Designing a minibinder against RaiA

The target is RaiA, a bacterial ribosome-associated translation inhibitor.

Target sequence: MLQITVTARHFKAPEELHTAIEQELQKLRRFYPGPLKAHIVLEEERGFKHVEILLNADGEEFVVKEKGDSYIAALNRAVDILVRQLRKQKTRRQGR

Starting binder, 89 residues: HSGEISEEDFEELVKMVLSLMGKASPEQRKKILKALREFIREFRKTGGKSSEKLMQALVNLYLEVKRVGGPEADRVAKFMRRLIFKLQD

Computed backbone of the complex, before any changes:
């Protein structure tokens, strides 16, 4: 189960962005099949669009913040980092 | 139960934020106080039960806390992330 909530600071995130967030975060389920909770913070500052992902994977917390010219680009980078972090944890938990 | 912030967690957060203000610049203090007042107002409206406005106020305050930087700000931010997850439930 993947639970997603979103806070957009000072704007209303369009439905297309909500859909993109949901689709991109589905990647995390391939690398962590247990319970996932994510809160996404969207903020524009000084001409850059920031995406921060707060992820709780069965009690373990991960935080990633990325920026870009678009929320989609920042989102993609943030999720790629989380995928790497989840892979690292999976290897450690299953190792030896 | 639906997501909520307990009165104990609320009191601890206010204490932590007020303590952090000693590490903040005057400009940062103004922004933190504004965000803190809004968070307190939203908390009192629902008694800590989750709402869109309460979550927005908490996240706003969280972002201002993070801008202070340093180990005390990091500890407050970590506590606030736990509260964000509690409201999400």
């Amino acid at each position: 189960m993947l639970q997603i909530t979103v806070t957009a600071r000072h704007f209303k995130a369009p439905e297309e962005l909500h859909t993109a967030i949901e689709q991109e975060l589905q990647k995390l389920r391939r690398f962590y099949p247990g319970p996932l909770k994510a809160h996404i913070v969207l903020e524009e500052e000084r001409g850059f669009k920031h995406v921060e992902i707060l992820l709780n994977a069965d009690g373990e917390e991960f935080v990633v913040k990325e920026k870009g010219d678009s929320y989609i680009a920042a989102l993609n980078r943030a999720v790629d980092i989380l995928v790497r972090q989840l892979r690292k944890q999976k290897t450690r938990r299953q190792g030896r | 139960h639906s997501g909520e912030i307990s009165e104990e967690d609320f009191e601890e957060l206010v204490k932590m934020v007020l303590s952090l203000m000693g590490k903040a610049s005057p400009e940062q203090r103004k922004k933190i106080l504004k965000a803190l007042r809004e968070f307190i107002r939203e908390f009192r409206k629902t008694g800590g039960k989750s709402s869109e406005k309460l979550m927005q106020a908490l996240v706003n305050l969280y972002l201002e806390v993070k801008r202070v930087g340093g180990p005390e700000a990091d500890r407050v931010a970590k506590f606030m992330r736990r509260l964000i997850f509690k409201l999400q439930d």

The site is a face of the target's beta strands, running from Q3, K37 and N56 across H39, V41 and L54 to the acidic E43, E45 and E52, with R9 on a neighbouring loop. The binder meets it with helix 3, which includes positions 55 to 67, and helix 4, which includes 79 to 88.

All structures and outcomes here are computed predictions, with no experiment behind them. Each trial changes the parent sequence, the best binder so far. In the trials, residues belong to the binder unless marked as the target's.

1. Q: Does L to A at position 63 retain, exceed or fall short of the starting design's binding? A: It is predicted to exceed it. L63 rests against target R9 and V41, while A63 touches only the arginine. Doing better with less contact suggests that leucine crowds this spot. The change is kept.

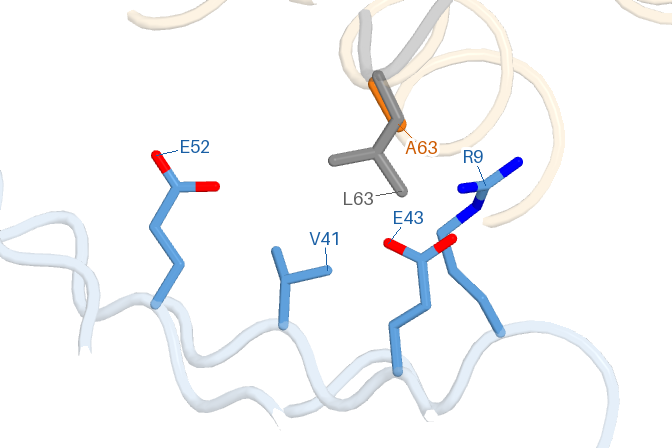
L to A at position 63 near target R9, V41, E43 and E52, with the old side chain gray, the new orange and the target blue. Only one of the repeated predictions is pictured each time, with dashes for its possible hydrogen bonds; only those that persist from model to model count as bonds in the text.

2. Q: True or false: with R to Y at position 82 and Q to K at 88, binding about equals the parent sequence's? A: False; predicted binding is far worse. K88 still reaches target T5 but loses glutamine's hydrogen bonds to target Q3 and the A38 backbone. Position 82 hardly meets the target, so 88 is the likelier cause.

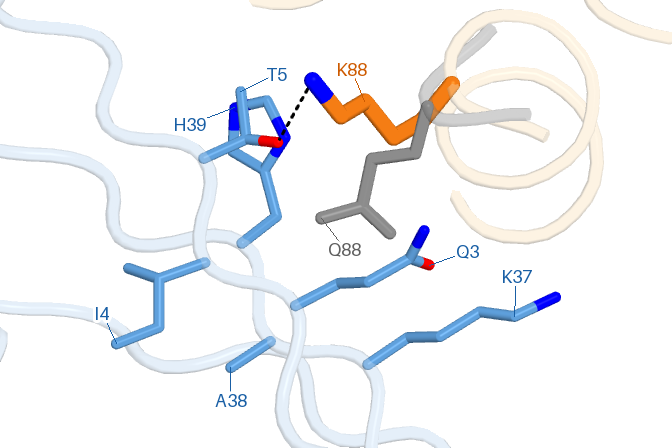
Q to K at position 88, near target Q3, T5 and A38.

3. Q: With Q to T at position 56, V to Y at 59, R to N at 82 and F to N at 85, is the complex more or less stable? A: Far less stable, as modelled. N85 loses the ring's contacts with target L54, L55 and E61. Y59 takes over target E52 from Y62, and T56 gives up a hydrogen bond to the target A8 backbone. Any of these may contribute.

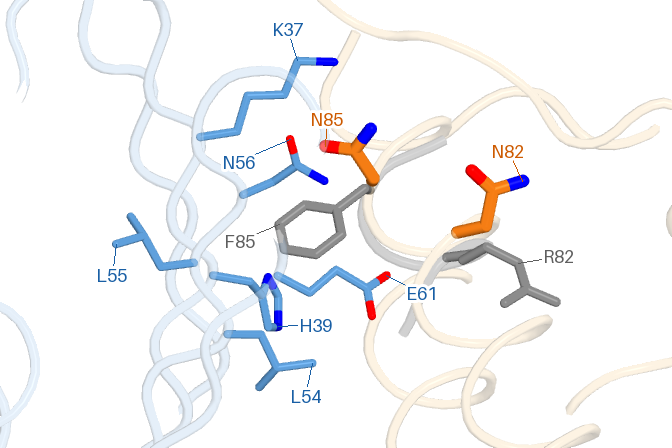
F to N at position 85 and R to N at 82, near target K37, L54 and N56.

4. Q: How do R to K at position 67 and Q to M at 88 change affinity? A: They are predicted to raise it. M88 keeps the backbone hydrogen bond to target Q3 and trades side-chain hydrogen bonds for packing that extends to target K37 and A38, which may suit a flexible nonpolar chain. K67 pairs with target E43 but no longer E45. Both changes carry forward.

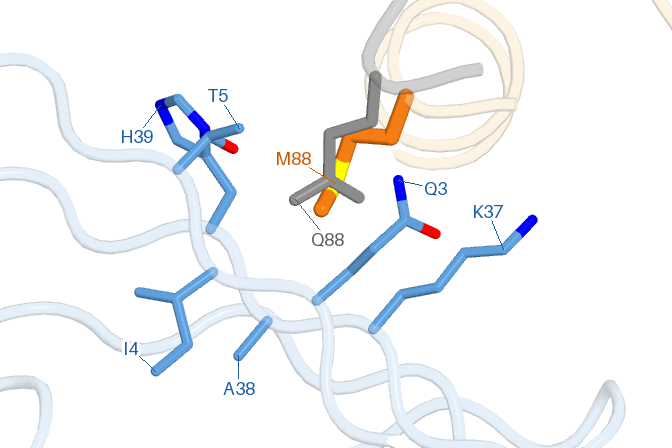
Q to M at position 88, near target Q3, T5, K37 and A38.

5. Q: Are K to R at position 66 and F to M at 85 worth keeping? A: No, predicted binding declines. R66 adds a salt bridge to target E43 but presses against the like-charged target K65. M85 covers less than the ring, losing target K37 and N56.

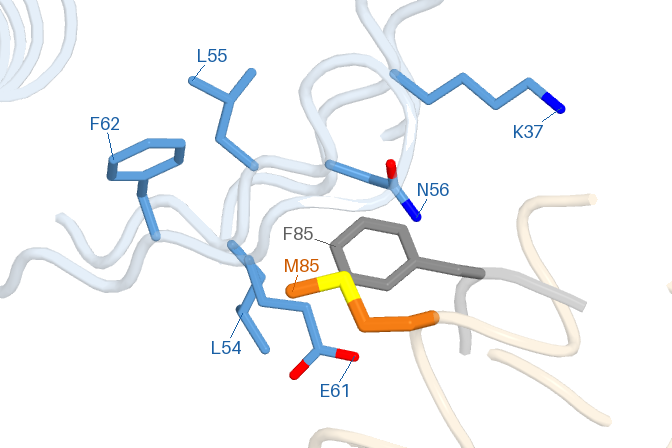
F to M at position 85, near target K37, L54 and N56.

6. Q: Do Y to M at position 62 and D to Y at 89 leave binding better or worse? A: Far worse, by prediction. M62 lacks tyrosine's hydrogen bond to target E52 and its packing on target L54. At the binder's tail, Y89 exchanges a salt bridge with target K37 for contact with target N56.

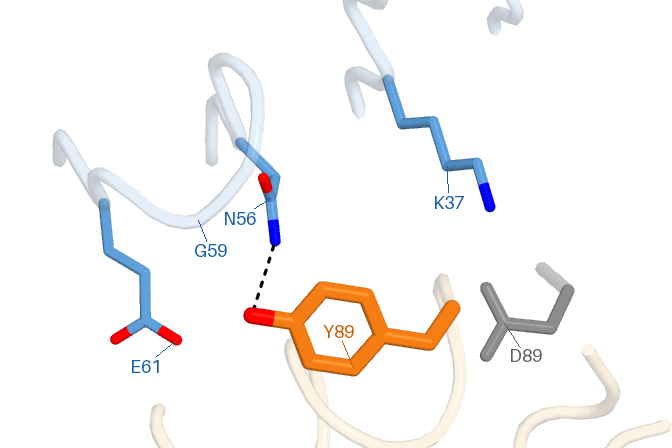
D to Y at position 89, near target K37 and N56.

7. Q: Does N to Q at position 60 retain, exceed or fall short of the parent sequence's binding? A: It is predicted to fall short. Both amides hydrogen-bond to target R9, so the contacts do not explain the decline.

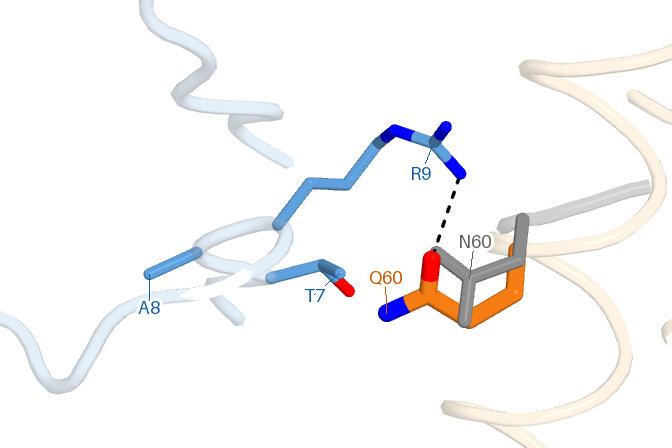
N to Q at position 60, near target T7, A8 and R9.

8. Q: True or false: V to G at position 59, A to T at 63, F to P at 85 and D to N at 89 leave binding about equal? A: False; predicted binding is far worse. The variant cannot be placed reliably on the target. Glycine and proline remove packing side chains and may also weaken their helices.

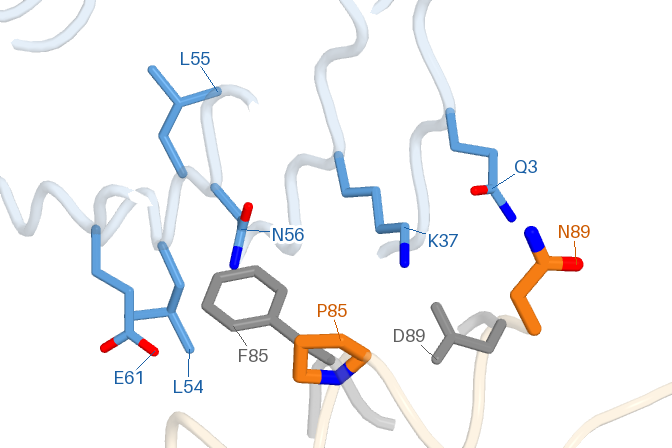
F to P at position 85 and D to N at 89, laid onto the earlier design's pose near target K37, L54 and N56.

9. Q: With A to L at position 63 and E to N at 64, is the complex more or less stable? A: Much less stable in the prediction. N64 loses the salt bridge to target R9. L63 touches that arginine as alanine does, but restores the bulk disfavored in trial 1.

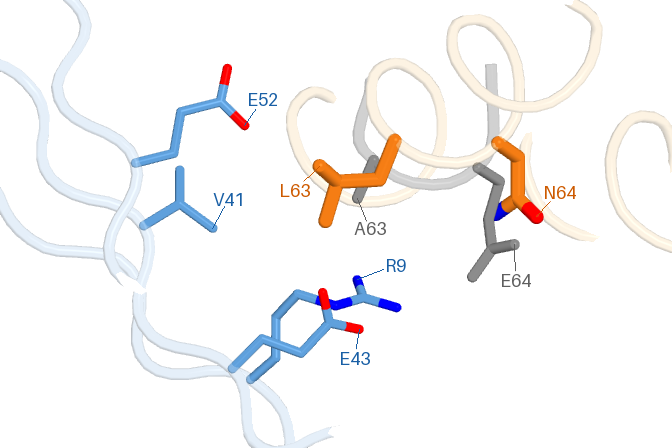
A to L at position 63 and E to N at 64, near target R9 and V41.

10. Q: How do Y to M at position 62, K to Y at 67, F to Y at 85 and M to Y at 88 change affinity? A: Predicted affinity drops sharply. No dependable pose emerges, so the new contacts are unknown, though the groups that bond to target E52 and E43 from 62 and 67 are gone.

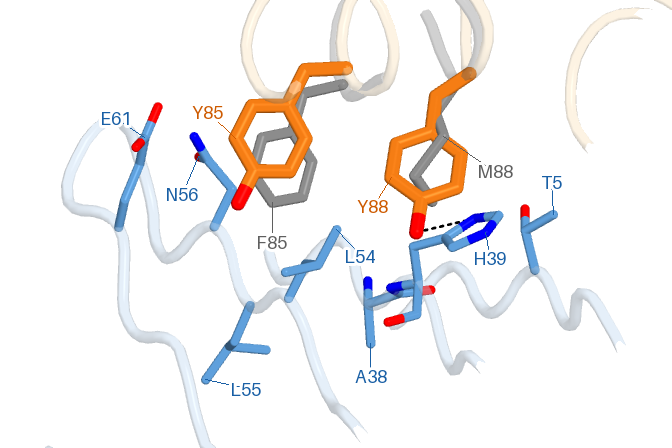
M to Y at position 88 and F to Y at 85, near target T5, A38 and L54.

11. Q: Are V to L at position 59 and F to A at 85 worth keeping? A: No, computed binding declines steeply, and the pose is uncertain. Alanine probably cannot cover the patch around target L54, and leucine may crowd valine's place against target T7, H39 and V41.

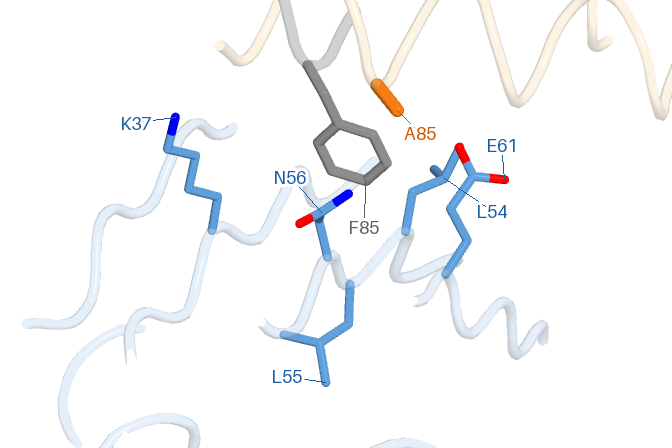
F to A at position 85, near target K37, L54 and E61.

12. Q: Do A to L at position 63 and E to L at 64 leave binding better or worse? A: Worse, as modelled. L63 still touches target R9, but L64 cannot pair with it, and K67 loses target E43. As in trial 9, added bulk and lost charge may both matter.

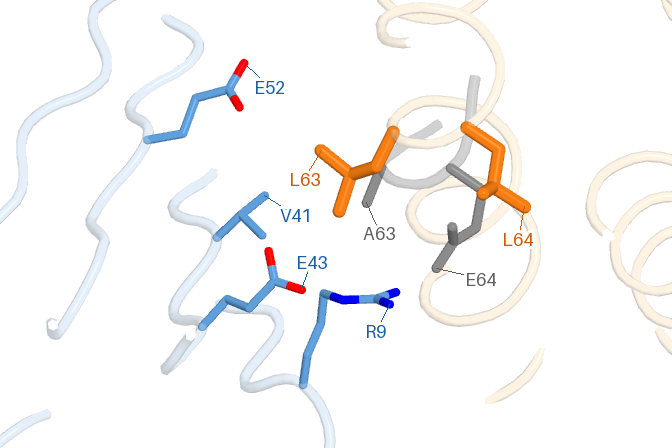
A to L at position 63 and E to L at 64, near target R9 and E43.

13. Q: Do V to I at position 59 and F to D at 85 retain, exceed or fall short of the parent sequence's binding? A: They are predicted to fall far short. I59 keeps valine's contacts, which points toward 85. There, a new salt bridge to target K37 and hydrogen bond to target N56 apparently cannot replace the ring's broad packing.

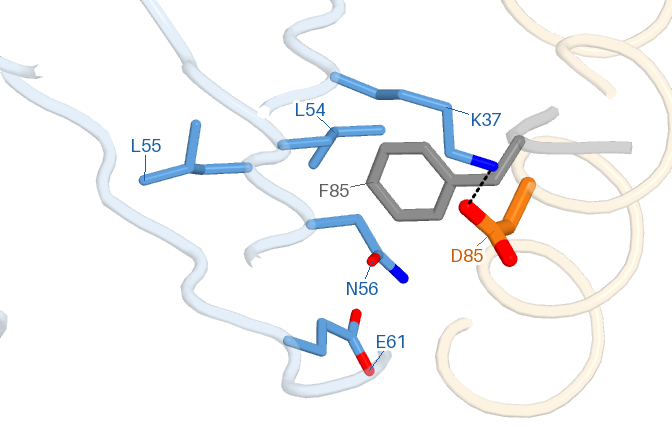
F to D at position 85, near target K37, L54 and N56.

14. Q: True or false: V to D at position 59 and E to L at 64 leave binding about equal? A: False; computed binding is much worse. D59 hydrogen-bonds to target T7 and H39 but leaves V41, and burying its charge may be costly. Position 64 also loses target R9, and Y62 loses target E52.

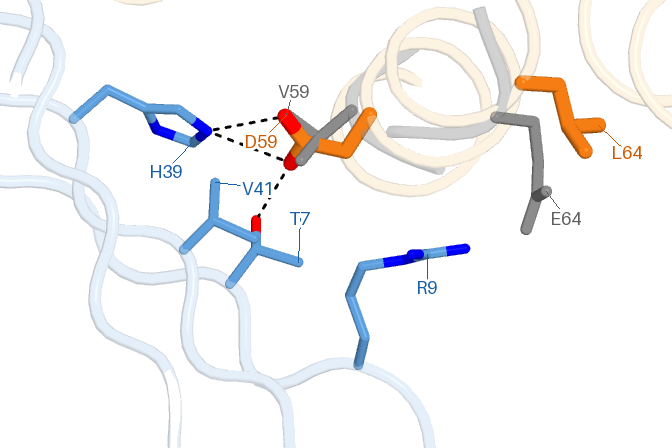
V to D at position 59 and E to L at 64, near target T7, R9 and H39.

15. Q: With Y to M at position 62, A to R at 63, E to D at 64 and F to W at 85, is the complex more or less stable? A: It is predicted to be far less stable. W85 preserves the ring's contacts, but M62 loses target E52 and D64 misses target R9. R63 pairs with target E43 and E52, yet sits near the positive target R9 and K65, while K67 loses its salt bridge.

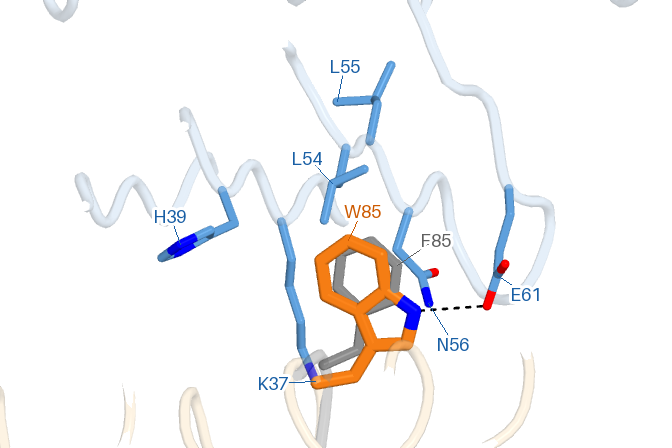
F to W at position 85, near target K37, L54 and E61.

16. Q: How do V to T at position 59, N to D at 60, K to S at 66 and F to L at 79 change affinity? A: They are expected to raise it. T59, similar to valine in size, stays against target T7 and V41 while hydrogen-bonding to target H39. D60 turns a hydrogen bond with target R9 into a salt bridge. S66 gives up target E52, and 79 makes no lasting contact before or after. No change is isolated, and all four carry forward.

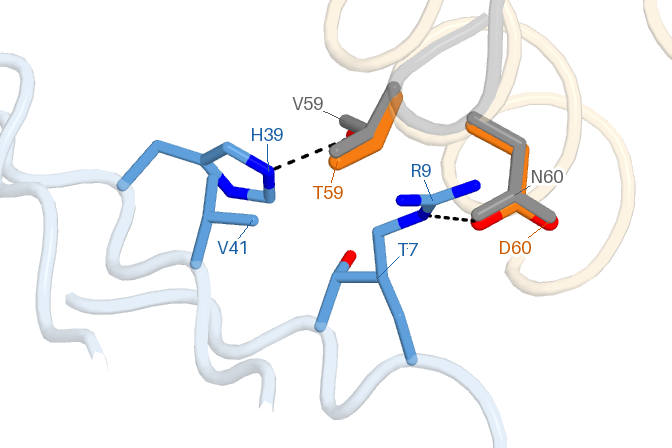
V to T at position 59 and N to D at 60, near target T7, R9, H39 and V41.

17. Q: Is K to Q at position 67 worth keeping? A: Not especially; predicted binding barely changes. In this parent sequence K67 pairs with target E43 and E45 but lies near target R9. Glutamine removes attraction and repulsion together, and the effects may cancel. K67 stays.

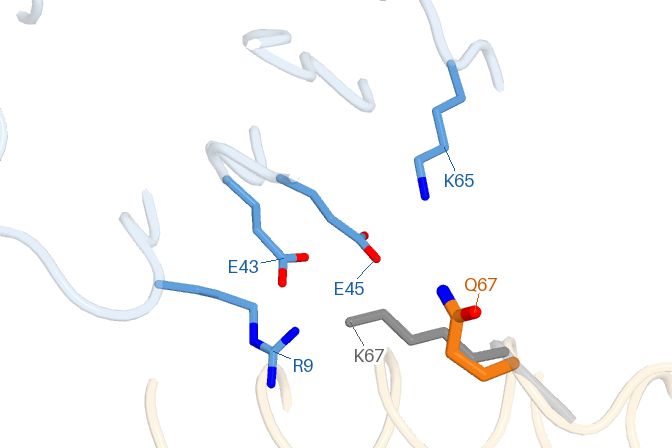
K to Q at position 67, near target R9, E43 and E45.

18. Q: Do T to S at position 59, E to D at 64, R to F at 82 and F to Y at 85 leave binding better or worse? A: Neither; predicted binding is about equal. S59 still hydrogen-bonds to target H39, D64 here reaches target R9, and Y85 keeps most of the ring's packing while hydrogen-bonding to target E61. F82 has no persistent contact. The parent sequence stays.

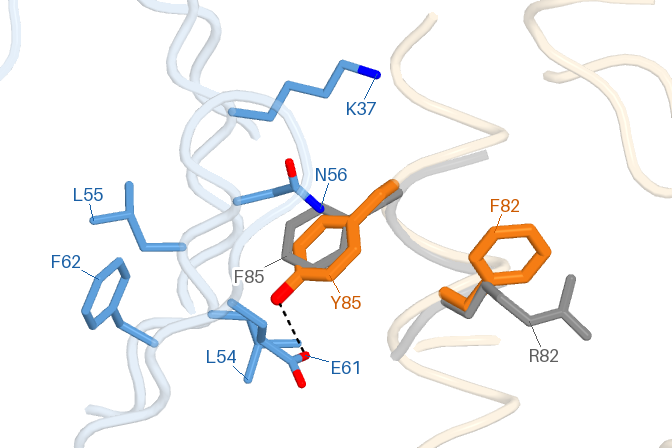
F to Y at position 85 and R to F at 82, near target L54, N56 and E61.

19. Q: Do D to E at position 60, Y to A at 62, K to R at 67 and R to V at 81 retain, exceed or fall short of the parent sequence's binding? A: They fall far short in the prediction, with no trustworthy pose. Positions 60 and 67 keep their charges, so the likelier cause is shrinking Y62 and R81, which together cover target E52, L54 and V63.

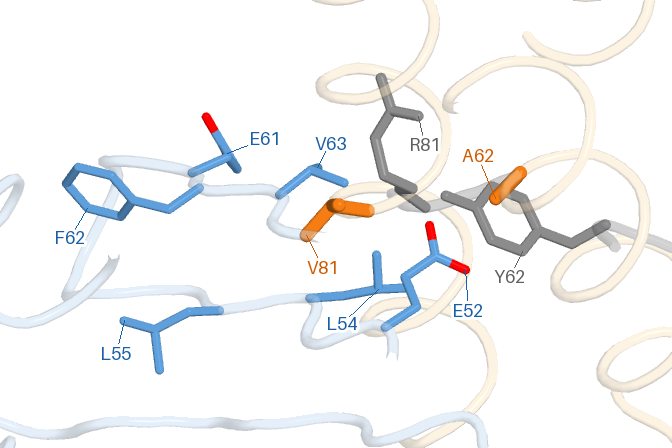
R to V at position 81 and Y to A at 62, near target E52, L54 and V63.

The best design comes from trial 16 and includes the changes from trials 1 and 4. It is predicted to bind far better than the start, with a confidently modelled interface.

Final sequence: HSGEISEEDFEELVKMVLSLMGKASPEQRKKILKALREFIREFRKTGGKSSEKLMQALTDLYAEVSKVGGPEADRVAKLMRRLIFKLMD

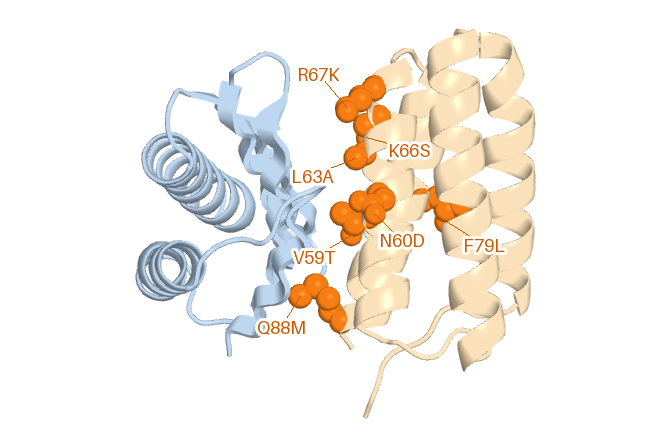
The final complex, with the target pale blue, the binder pale orange and side chains that differ from the start as orange spheres.

On binder helix 3, the predictions favor a small side chain at 59, with threonine or serine able to bond to target H39, then tyrosine at 62 against target E52 and L54, and alanine at 63. The best design has acids at 60 and 64 to pair with target R9, while the charge at 67 appears dispensable.

Along helix 4 and the tail, they favor phenylalanine or tyrosine at 85 over target L54 to N56, and methionine at 88 against target Q3, T5 and A38. Binder M55, R81 and I84 complete the packing around target H39 and L54, and binder D89 pairs with target K37.

The predictions count against bulk at 63, glutamine at 60, loss of the acid at 64, loss of the ring at 62 or 85, and lysine at 88. Apart from leucine at 63 and glutamine at 60, these warnings are inferred from changes made together.